Antibody Fv against a Spo0E-family phosphatase: which side chains suit this site, candidate by candidate

Target, an aspartyl-phosphate phosphatase of the Spo0E family (possibly one domain of it): MYSVEYDLRSKAGNSFSPAVALEDEIQFLRLKMEEIVLLEQSFTSDNVILISSMLDVKINEYMKINPRKA
Starting antibody Fv, VH and VL: VH: EVQLVQSGPELKKPGASVKVSCKASGYTFTKYPMNWVRQAPGQGLEWMGWINTDTGRPTYADDFKGRFVFSLDTSVSTAYLQISSLKAEDTAVYYCERGYFSANWGQGTLVTVSS VL: DIQVTQSPSSLSASVGDRVTITCITSTDVLFFLNWYQQKPGKVPKLLISGAMILRPGVPSRFSGSGSGTDFTLTISSLQPEDVATYYCLQDRSRVQTFGQGTKVEIK

Modelled complex:
């Protein structure tokens, strides 16, 4: 089955729900944190700590509007 | 090693459509977004948008909402850019690039739209 | 979409000169700004991630600084192989934005 290629073009350009926007931001922040950790070779740098706190805020916001997601 | 290999150059007439492919290897395709970037001859880089390779959900920059469509075939780790109703101003090199670090770029696909 | 403005659009300098390129964003992008080099006929090459972090293999004469809305790429001593167009890219938002580019030439 090759239906994993969902046609999402019916979304009006970038018109997303708040939950979808938060999911994208969380994914982006997680990937950025992985990049910075790799480049700086540290889990405790100021940049990693900042991204980690931003990620915590976005996860908490997501859980408020989608609490059934554990 | 991460590789992004794009389909070959295209010569098209105005009003036609084109589909550019970008085949990924060397990593888990669905873990990282795929970006698309345009560069018209002699011009700067334009970020066109990205596609979530896990969900298939695209996001487009404002100037690329319309005739530009991103899609995937995850069974062959391939992202696609389709451009419909081609115009002369669509003549450009189109790049795919992995959204993680933006350090891995395809070689580019020249699309030429000419009468 | 976040606006990103580079200056200058082009510059010409002598080998050994200090070169400074500026990138200004319309909103606060924290440190989520990257710098690319593109030589004629080549794919872009990522030089600097996160405003200031030099990528592996990039010569130490390149450095980045800034945060928020004002960012700078500096080449401390311009070399002939640095002839290229340089771009900044903000990636704080889901919709990313390149600056328009700065063409660097040797006079």
């Amino acid at each position: 089955m090759y239906s994993v290629e969902y046609d999402l073009r019916s979304k009006a350009g970038n018109s997303f729900s708040p939950a979808v926007a938060l999911e994208d931001e969380i994914q982006f922040l997680r990937l950025k944190m992985e990049e910075i950790v790799l480049l700086e070779q540290s889990f405790t740098s100021d940049n990693v700590i900042l991204i980690s706190s931003m990620l915590d805020v976005k996860i908490n916001e997501y859980m408020k509007i989608n609490p059934r997601k554990a | 090693e991460v590789q992004l290999v794009q389909s070959g150059p295209e010569l098209k007439k105005p009003g036609a459509s084109v589909k550019v492919s970008c085949k990924a290897s060397g990593y888990t395709f669905t873990k990282y977004p795929m970006n698309w970037v345009r560069q018209a001859p002699g011009q700067g880089l334009e970020w066109m948008g990205w596609i979530n390779t896990d969900t298939g959900r695209p996001t487009y920059a404002d100037d690329f909402k319309g005739r530009f469509v991103f899609s995937l075939d995850t069974s062959v780790s391939t992202a696609y850019l389709q451009i419909s109703s081609l115009k002369a101003e669509d003549t450009a090199v189109y790049y795919c690039e992995r959204g993680y670090f933006s350090a891995n770029w395809g070689q580019g696909t020249l699309v030429t739209v000419s009468s | 979409d976040i606006q990103v403005t580079q200056s200058p659009s082009s510059l010409s300098a002598s080998v050994g000169d200090r070169v400074t390129i500026t990138c200004i964003t319309s909103t606060d992008v924290l440190f989520f700004l990257n710098w690319y080099q593109q030589k004629p006929g080549k794919v872009p090459k990522l030089l600097i991630s996160g405003a200031m972090i030099l990528r592996p293999g990039v010569p130490s004469r390149f450095s980045g600084s800034g945060s928020g809305t004002d960012f700078t790429l500096t080449i401390s001593s311009l070399q002939p192989e640095d002839v290229a167009t340089y771009y900044c890219l903000q990636d704080r938002s889901r919709v990313q934005t390149f600056g328009q580019g700065t063409k660097v030439e040797i006079k």

Residues prefixed H: or L: belong to the antibody's heavy or light chain; those without a prefix belong to the target. Numbering runs sequentially along each chain, so it won't match Kabat or similar schemes. Every structure and every verdict on binding here comes from computation, not from a bench experiment.

The site is mostly helical. One stretch runs from D24 to E40 and another from N47 to M54, with the loop around F16 at the edge. It mixes greasy residues (F28, L31, I36, L38, L39, L50, I51, M54) with acids (D24, E34, E35, E40) and one prominent base, K32. In the starting design, H:F101 lies against E34, E35 and L38, while L:F31 and L:F32 cover the second stretch. Three salt bridges involve CDR-L2 and CDR-L3: L:R55 with E35, L:D91 with K32 and L:R94 with D24. In CDR-H2, H:R57 also pairs with D24.

The first candidate carries H:R57Y, L:I53P and L:Q96W. H:R57 touches V20 as well as pairing with D24; L:I53, in CDR-L2, sits on I36, L39 and E40; L:Q96, in CDR-L3, only grazes F28. The trio is expected to be a stronger binder, so all three mutations enter the template. H:Y57 now rests on F16 and V20, L:P53 keeps L39 and E40, and L:W96 lies firmly against F28. The backbone of H:K31 also gains a hydrogen bond to Q27. An aromatic partner for F28 may be part of the gain, but the trio doesn't isolate it.

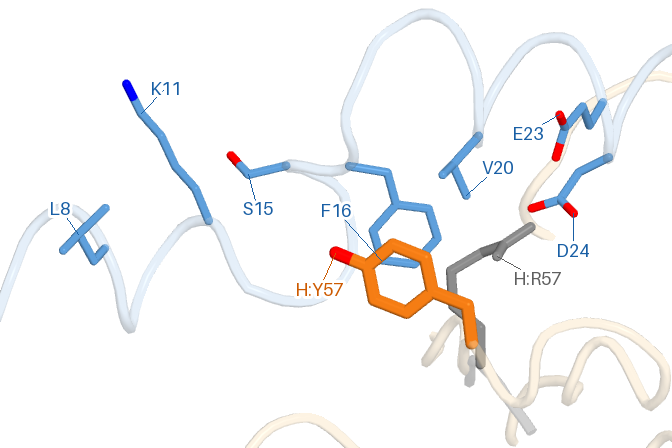
H:R57Y in close-up, old side chain gray, new one orange, and target residues L8, K11, S15, F16, V20, E23 and D24 blue. Throughout, dashed lines are the polar contacts of just the one model drawn; some don't hold up in repeat predictions, and the text doesn't count them.

The next candidate combines H:T59I, L:G50R and L:D91Q. H:T59 in CDR-H2 brushes N14, L:G50 in CDR-L2 lies near K32, I36 and N47, and L:D91 in CDR-L3 holds its salt bridge with K32. Predicted affinity decreases sharply, and the template stays put. The model finds no reliable placement for this variant, so there are no new contacts to read. A likely contributor is that glutamine, being neutral, can't replace aspartate's charge opposite K32.

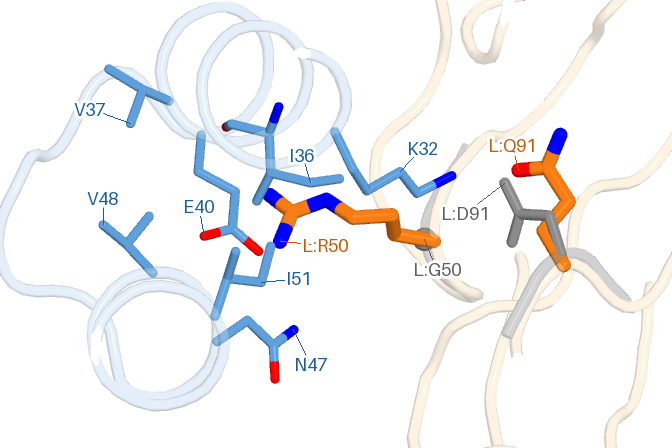
L:G50R and L:D91Q laid onto the earlier design's pose, with target residues K32, I36, V37, E40, N47, V48 and I51.

Now take H:Y57R, H:A103D and L:P53L together. In the template, H:Y57 covers F16 and V20, H:A103 in CDR-H3 has no steady contact, and L:P53 sits on L39 and E40. The set is predicted to be neutral, and the template is unchanged. H:R57 keeps V20 and forms salt bridges with E23 and D24; L:L53 adds I36 to its contacts; H:D103 still touches nothing steadily. At H:57, a gain in charge pairing may roughly offset the lost aromatic contact with F16.

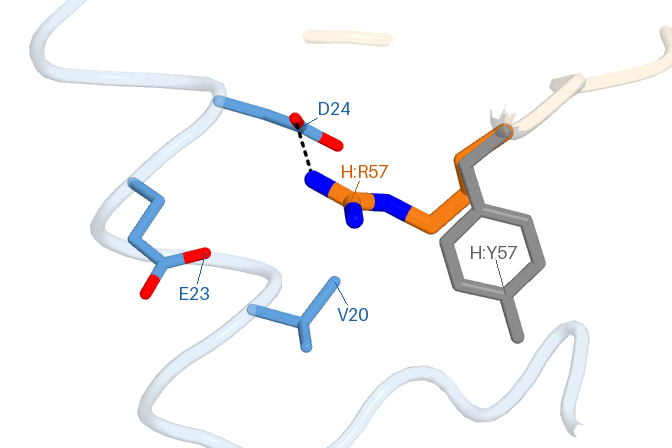
H:Y57R, with the old binder laid onto the new pose, and target residues V20, E23 and D24.

H:F101L, L:S49N and L:P56R come next. H:F101 in CDR-H3 packs against E34, E35 and L38; L:S49, a framework residue, hydrogen-bonds to E35; L:P56 in CDR-L2 only skims L39. This candidate is expected to be a weaker binder and isn't carried forward. The pose moves, H:L101 is left just grazing E35, L:N49 hydrogen-bonds to K32 instead, and L:R56 does no more than proline did. The thinner contact around E35 probably hurts, though which mutation causes it can't be told.

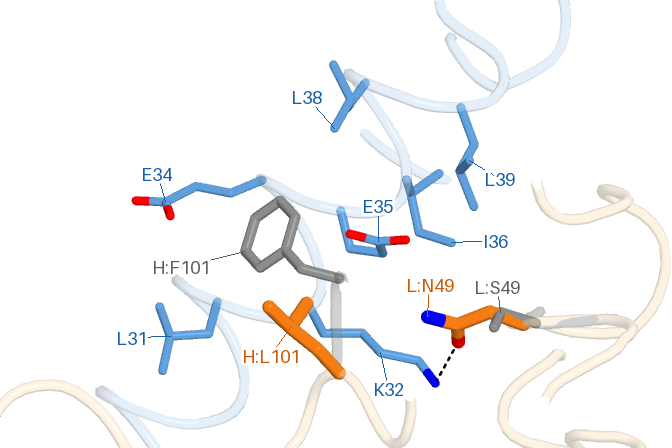
L:S49N and H:F101L beside target residues L31, K32, E34, E35, I36, L38 and L39.

Another candidate puts H:Y57R, H:F101L and L:L30G on the template. H:Y57 and H:F101 have the contacts already described, and L:L30 in CDR-L1 lies on L50 and M54. The combination is predicted to be neutral, so the template stands. H:R57 touches only V20 this time, H:L101 holds E34 and E35 but not L38, and L:G30 reaches nothing. L:R92 moves onto M54, which may partly cover for the missing leucine.

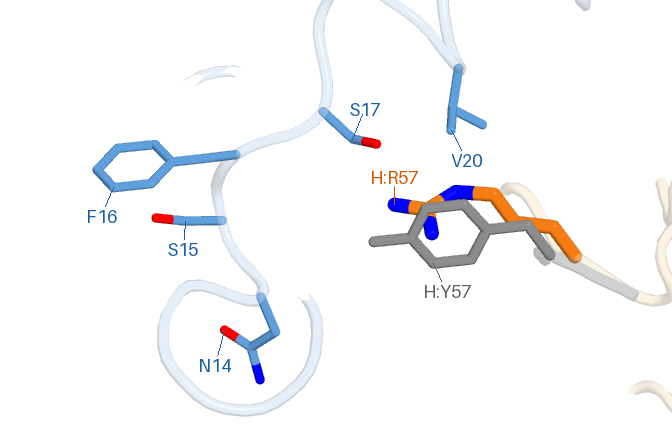
H:Y57R with target residues N14, S15, F16, S17 and V20.

H:W50Y, L:L30E and L:D91W are tried together. H:W50 in CDR-H2 packs on D24 and F28, L:L30 on L50 and M54, and L:D91 pairs with K32. The trio is predicted to be strongly deleterious, and the template is kept. No dependable pose emerges. One plausible problem is L:E30, which would set a negative charge against the greasy L50 and M54, but the other two mutations could matter as much.

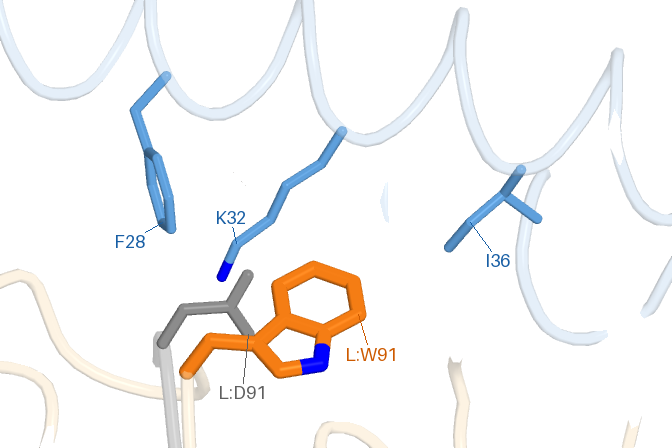
L:D91W near target residues F28, K32 and I36.

The following candidate has H:T55S, L:F31L and L:R55K. H:T55 in CDR-H2 brushes E23, L:F31 in CDR-L1 fills the space between I36, N47, L50 and I51, and L:R55 in CDR-L2 bridges to E35 while lying on L39. Predicted affinity decreases, so none of this is adopted. L:K55 preserves both of arginine's contacts, H:S55 loses its slight one, and L:L31 keeps N47 and I51 but gives up I36 and L50. The smaller, non-aromatic side chain at L:31 is the likeliest weak point, though it isn't tested alone.

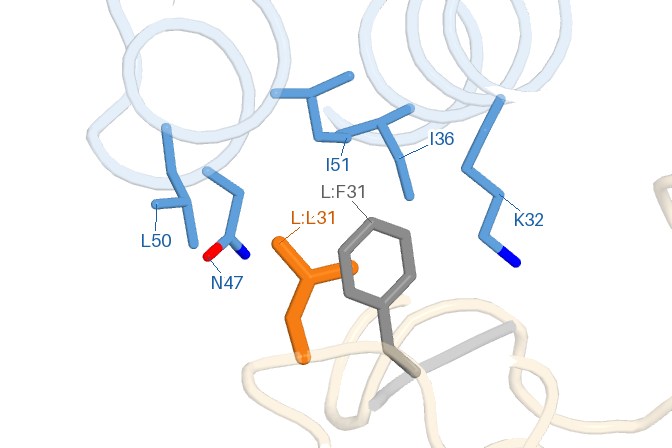
L:F31L among target residues K32, I36, N47, L50 and I51.

H:F101L returns, now with L:P53I and L:W96P. H:F101 covers E34, E35 and L38, L:P53 covers L39 and E40, and L:W96 lies on F28. The set is expected to be a much weaker binder, and the template doesn't change. The model can't place it with confidence. Since proline lacks tryptophan's broad aromatic surface, losing the partner for F28 is a reasonable suspicion, no more than that.

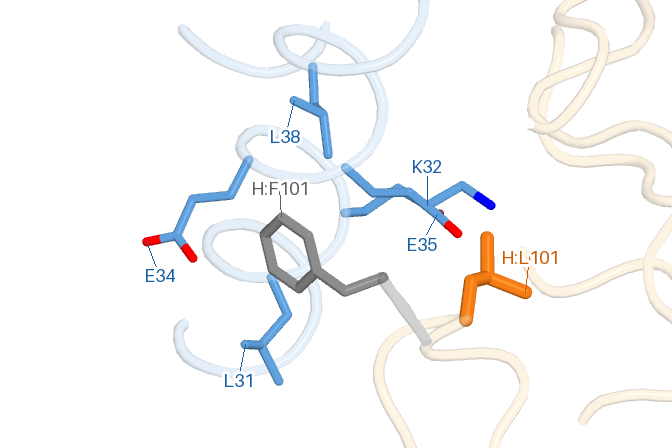
H:F101L laid onto the earlier design's pose, with target residues L31, K32, E34, E35 and L38.

Next up are H:Y100L, H:F101N and L:F31L. H:Y100 in CDR-H3 touches F28, L31, K32 and E35, next to H:F101 on E34, E35 and L38, while L:F31 fills its spot by I36, N47, L50 and I51. Together they are predicted to be deleterious, and the template remains. H:L100 keeps only F28 and L31, H:N101 only E35, and L:L31 only N47 and I51. Three aromatic rings give way to smaller side chains, and the reduced contact probably explains the drop, without showing which loss costs most.

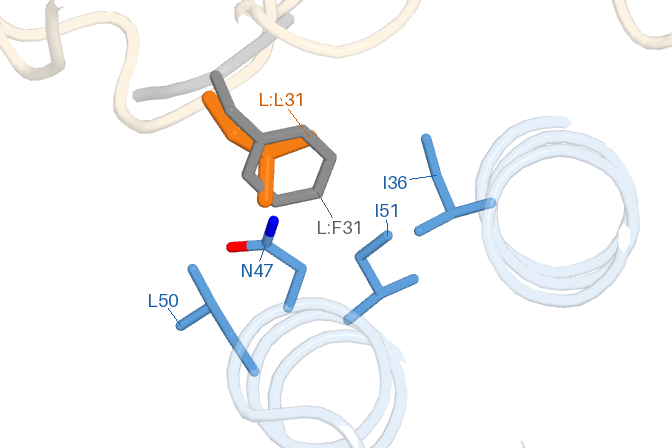
L:F31L with target residues I36, N47, L50 and I51.

A heavy-chain set follows: H:P33E, H:G99S and H:F101L. H:P33 in CDR-H1 packs on F28, H:G99 in CDR-H3 has no steady contact, and H:F101 sits on E34, E35 and L38. Predicted affinity increases, and all three mutations join the template. The pose shifts: H:L101 now touches E35, L38 and L39, H:E33 only skims L31, and H:S99 still touches nothing steadily. The side chain of L:R94 hydrogen-bonds to the backbone of D24 and packs on F28. Leucine's greasy fit against L38 and L39 may help, but the same mutation didn't bring a gain in other company, so the credit belongs to the set.

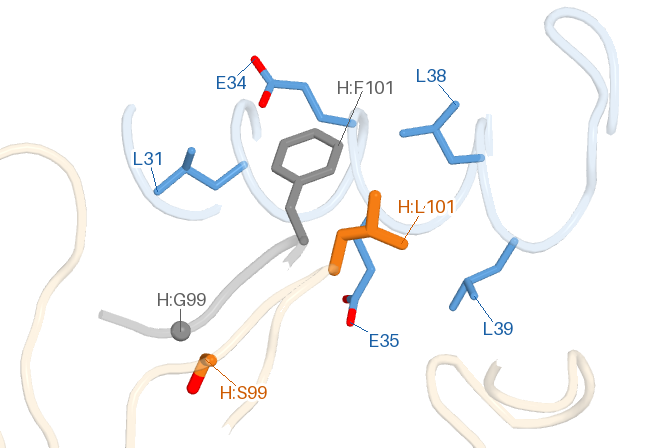
H:F101L and H:G99S near target residues L31, E34, E35, L38 and L39.

On this updated template come L:F32S, L:S93D and L:R94Y. L:F32 in CDR-L1 spans F28, K32, I51 and M54; L:S93 in CDR-L3 grazes E25 and F28; L:R94 has the contacts just described. The trio is expected to be a far weaker binder, and the template stays. Its pose can't be trusted, so no contacts replace the old ones. Serine is small and polar where phenylalanine met a greasy surface, which is one likely cause among three.

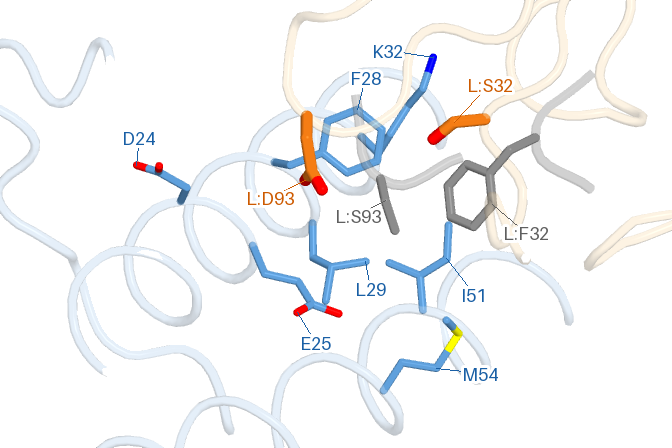
L:F32S and L:S93D with target residues D24, E25, F28, L29, K32, I51 and M54.

H:Y32F, L:G50L and L:D91N are next. H:Y32 in CDR-H1 rests on L31, L:G50 skims I36 and N47, and L:D91 pairs with K32. The outcome is predicted to be strongly deleterious, and nothing is carried forward. H:F32 still covers L31 and L:L50 gains I36, but L:N91 touches F28 and no longer bridges to K32. The pose shifts, and H:Y100 loses F28 and K32. The missing negative charge opposite K32 is the most natural suspect.

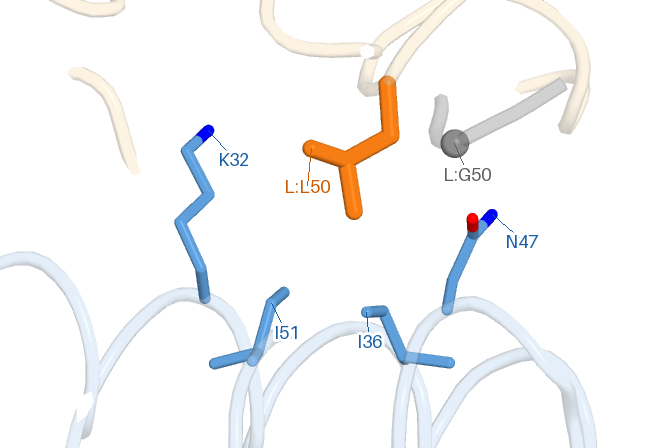
L:G50L with target residues K32, I36, N47 and I51.

This candidate brings L:R55Q, L:D91G and L:S93Q. L:R55 pairs with E35 and lies on L39, L:D91 pairs with K32, and L:S93 brushes E25 and F28. Predicted affinity falls a long way, leaving the template as it is. Again there is no dependable pose. The two mutations at charged positions remove both salt-bridge partners at once, which plausibly accounts for much of the fall.

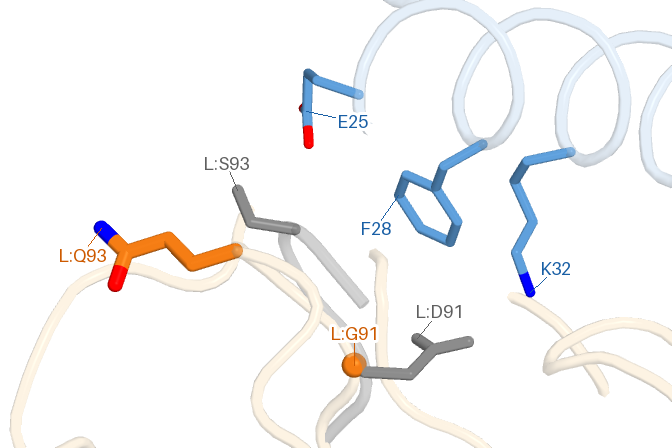
L:S93Q and L:D91G laid onto the earlier design's pose, with target residues E25, F28 and K32.

Consider H:Y32K, L:N34K and L:R55S. H:Y32 packs on L31, L:N34 in CDR-L1 comes close to K32, and L:R55 bridges to E35. The set is expected to be a much weaker binder, and the template holds. H:K32 still lies on L31, but L:K34 sets a positive charge near K32, and L:S55 only grazes L39. H:Y100 leaves F28, L31 and K32 for E34 as the pose shifts. Repulsion between the two lysines likely contributes, alongside the lost salt bridge.

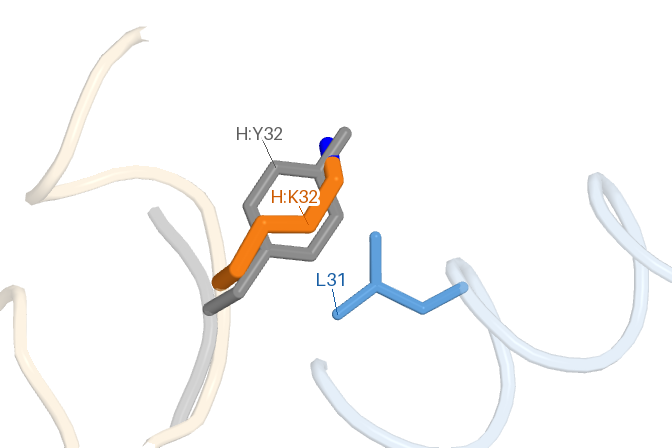
H:Y32K beside target residue L31.

H:Y57L, L:P53K and L:R94E are combined next. In the current template H:Y57 touches S15 and its side chain hydrogen-bonds to that residue's backbone; L:P53 sits on L39 and E40, and L:R94 on F28 and the backbone of D24. The trio is predicted to be strongly deleterious, so the template is retained. No confident placement is found. Glutamate at L:94 would bring negative charge towards the acidic D24, a probable but unisolated cause.

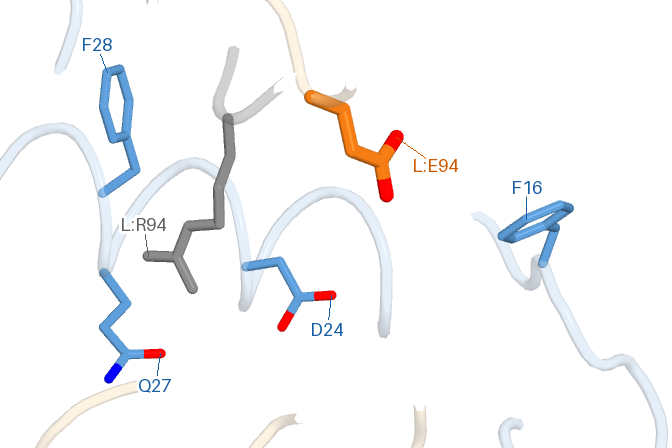
L:R94E laid onto the earlier design's pose, with target residues F16, D24, Q27 and F28.

Then there is L:F32I with L:R55V and L:R94T. L:F32 spans F28, K32, I51 and M54, L:R55 pairs with E35, and L:R94 holds D24 and F28. Predicted affinity decreases greatly, and the template is untouched. L:I32 keeps I51 and M54 only, L:V55 skims L39, and L:T94 touches E25 and F28. The pose shifts and H:L101 loses E35. Valine can't form a salt bridge with E35, which probably accounts for part of the loss.

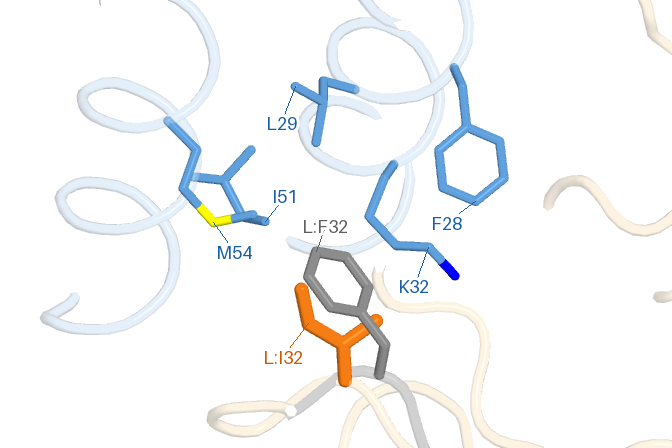
L:F32I with target residues F28, L29, K32, I51 and M54.

One more candidate joins H:Y57L, H:L101V and L:R94G. H:Y57 is at S15, H:L101 on E35, L38 and L39, and L:R94 on D24 and F28. It is expected to be a far weaker binder and isn't adopted. The model offers no reliable pose. Glycine has no side chain to stand in for arginine at L:94, so that loss is a fair suspect, with the other two unresolved.

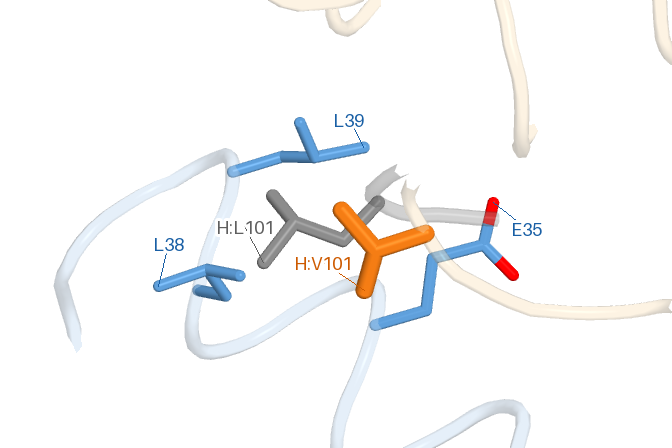
H:L101V with target residues E35, L38 and L39.

The best design overall is therefore the template built from H:R57Y, L:I53P and L:Q96W, then H:P33E, H:G99S and H:F101L. It is predicted to bind far more strongly than the starting Fv.

Final design, VH and VL: VH: EVQLVQSGPELKKPGASVKVSCKASGYTFTKYEMNWVRQAPGQGLEWMGWINTDTGYPTYADDFKGRFVFSLDTSVSTAYLQISSLKAEDTAVYYCERSYLSANWGQGTLVTVSS VL: DIQVTQSPSSLSASVGDRVTITCITSTDVLFFLNWYQQKPGKVPKLLISGAMPLRPGVPSRFSGSGSGTDFTLTISSLQPEDVATYYCLQDRSRVWTFGQGTKVEIK

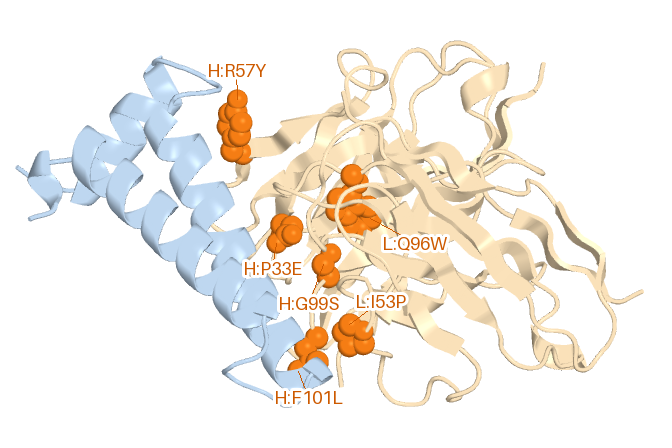
The whole final complex, target pale blue and binder pale orange, with the side chains that differ from the start shown as orange spheres.

What does this target want from a binder? The predictions favor matched charges around a greasy core. Keep an acid at L:91 for K32: glutamine, tryptophan, asparagine and glycine all appear in candidates that fall far. Keep a base at L:55 for E35: lysine preserves the contact, though its candidate is still weaker, while neutral replacements accompany larger losses. Arginine at L:94, by D24 and F28, also looks worth keeping, since every set that replaces it drops sharply.

For the greasy part, the predictions favor phenylalanine at L:31 and L:32 against the I36 to M54 surface, and tryptophan at L:96 against F28. H:101 needs a hydrophobic side chain by L38 and L39. Leucine works there in the final design, but its results depend on its companions. H:57 accepts tyrosine or arginine, while leucine appears only in sets that fall far. L:30 seems to tolerate glycine, at least in one neutral set.

Things to avoid are added positive charge near K32, negative charge near D24 or against L50 and M54, and side chains added at L:G50, where both arginine and leucine come with large losses. H:Y32 and H:W50 are best left alone, though the contacts don't settle why H:32 matters: both replacements still cover L31. Because mutations were always tested in threes, these are leads to test singly, not settled rules.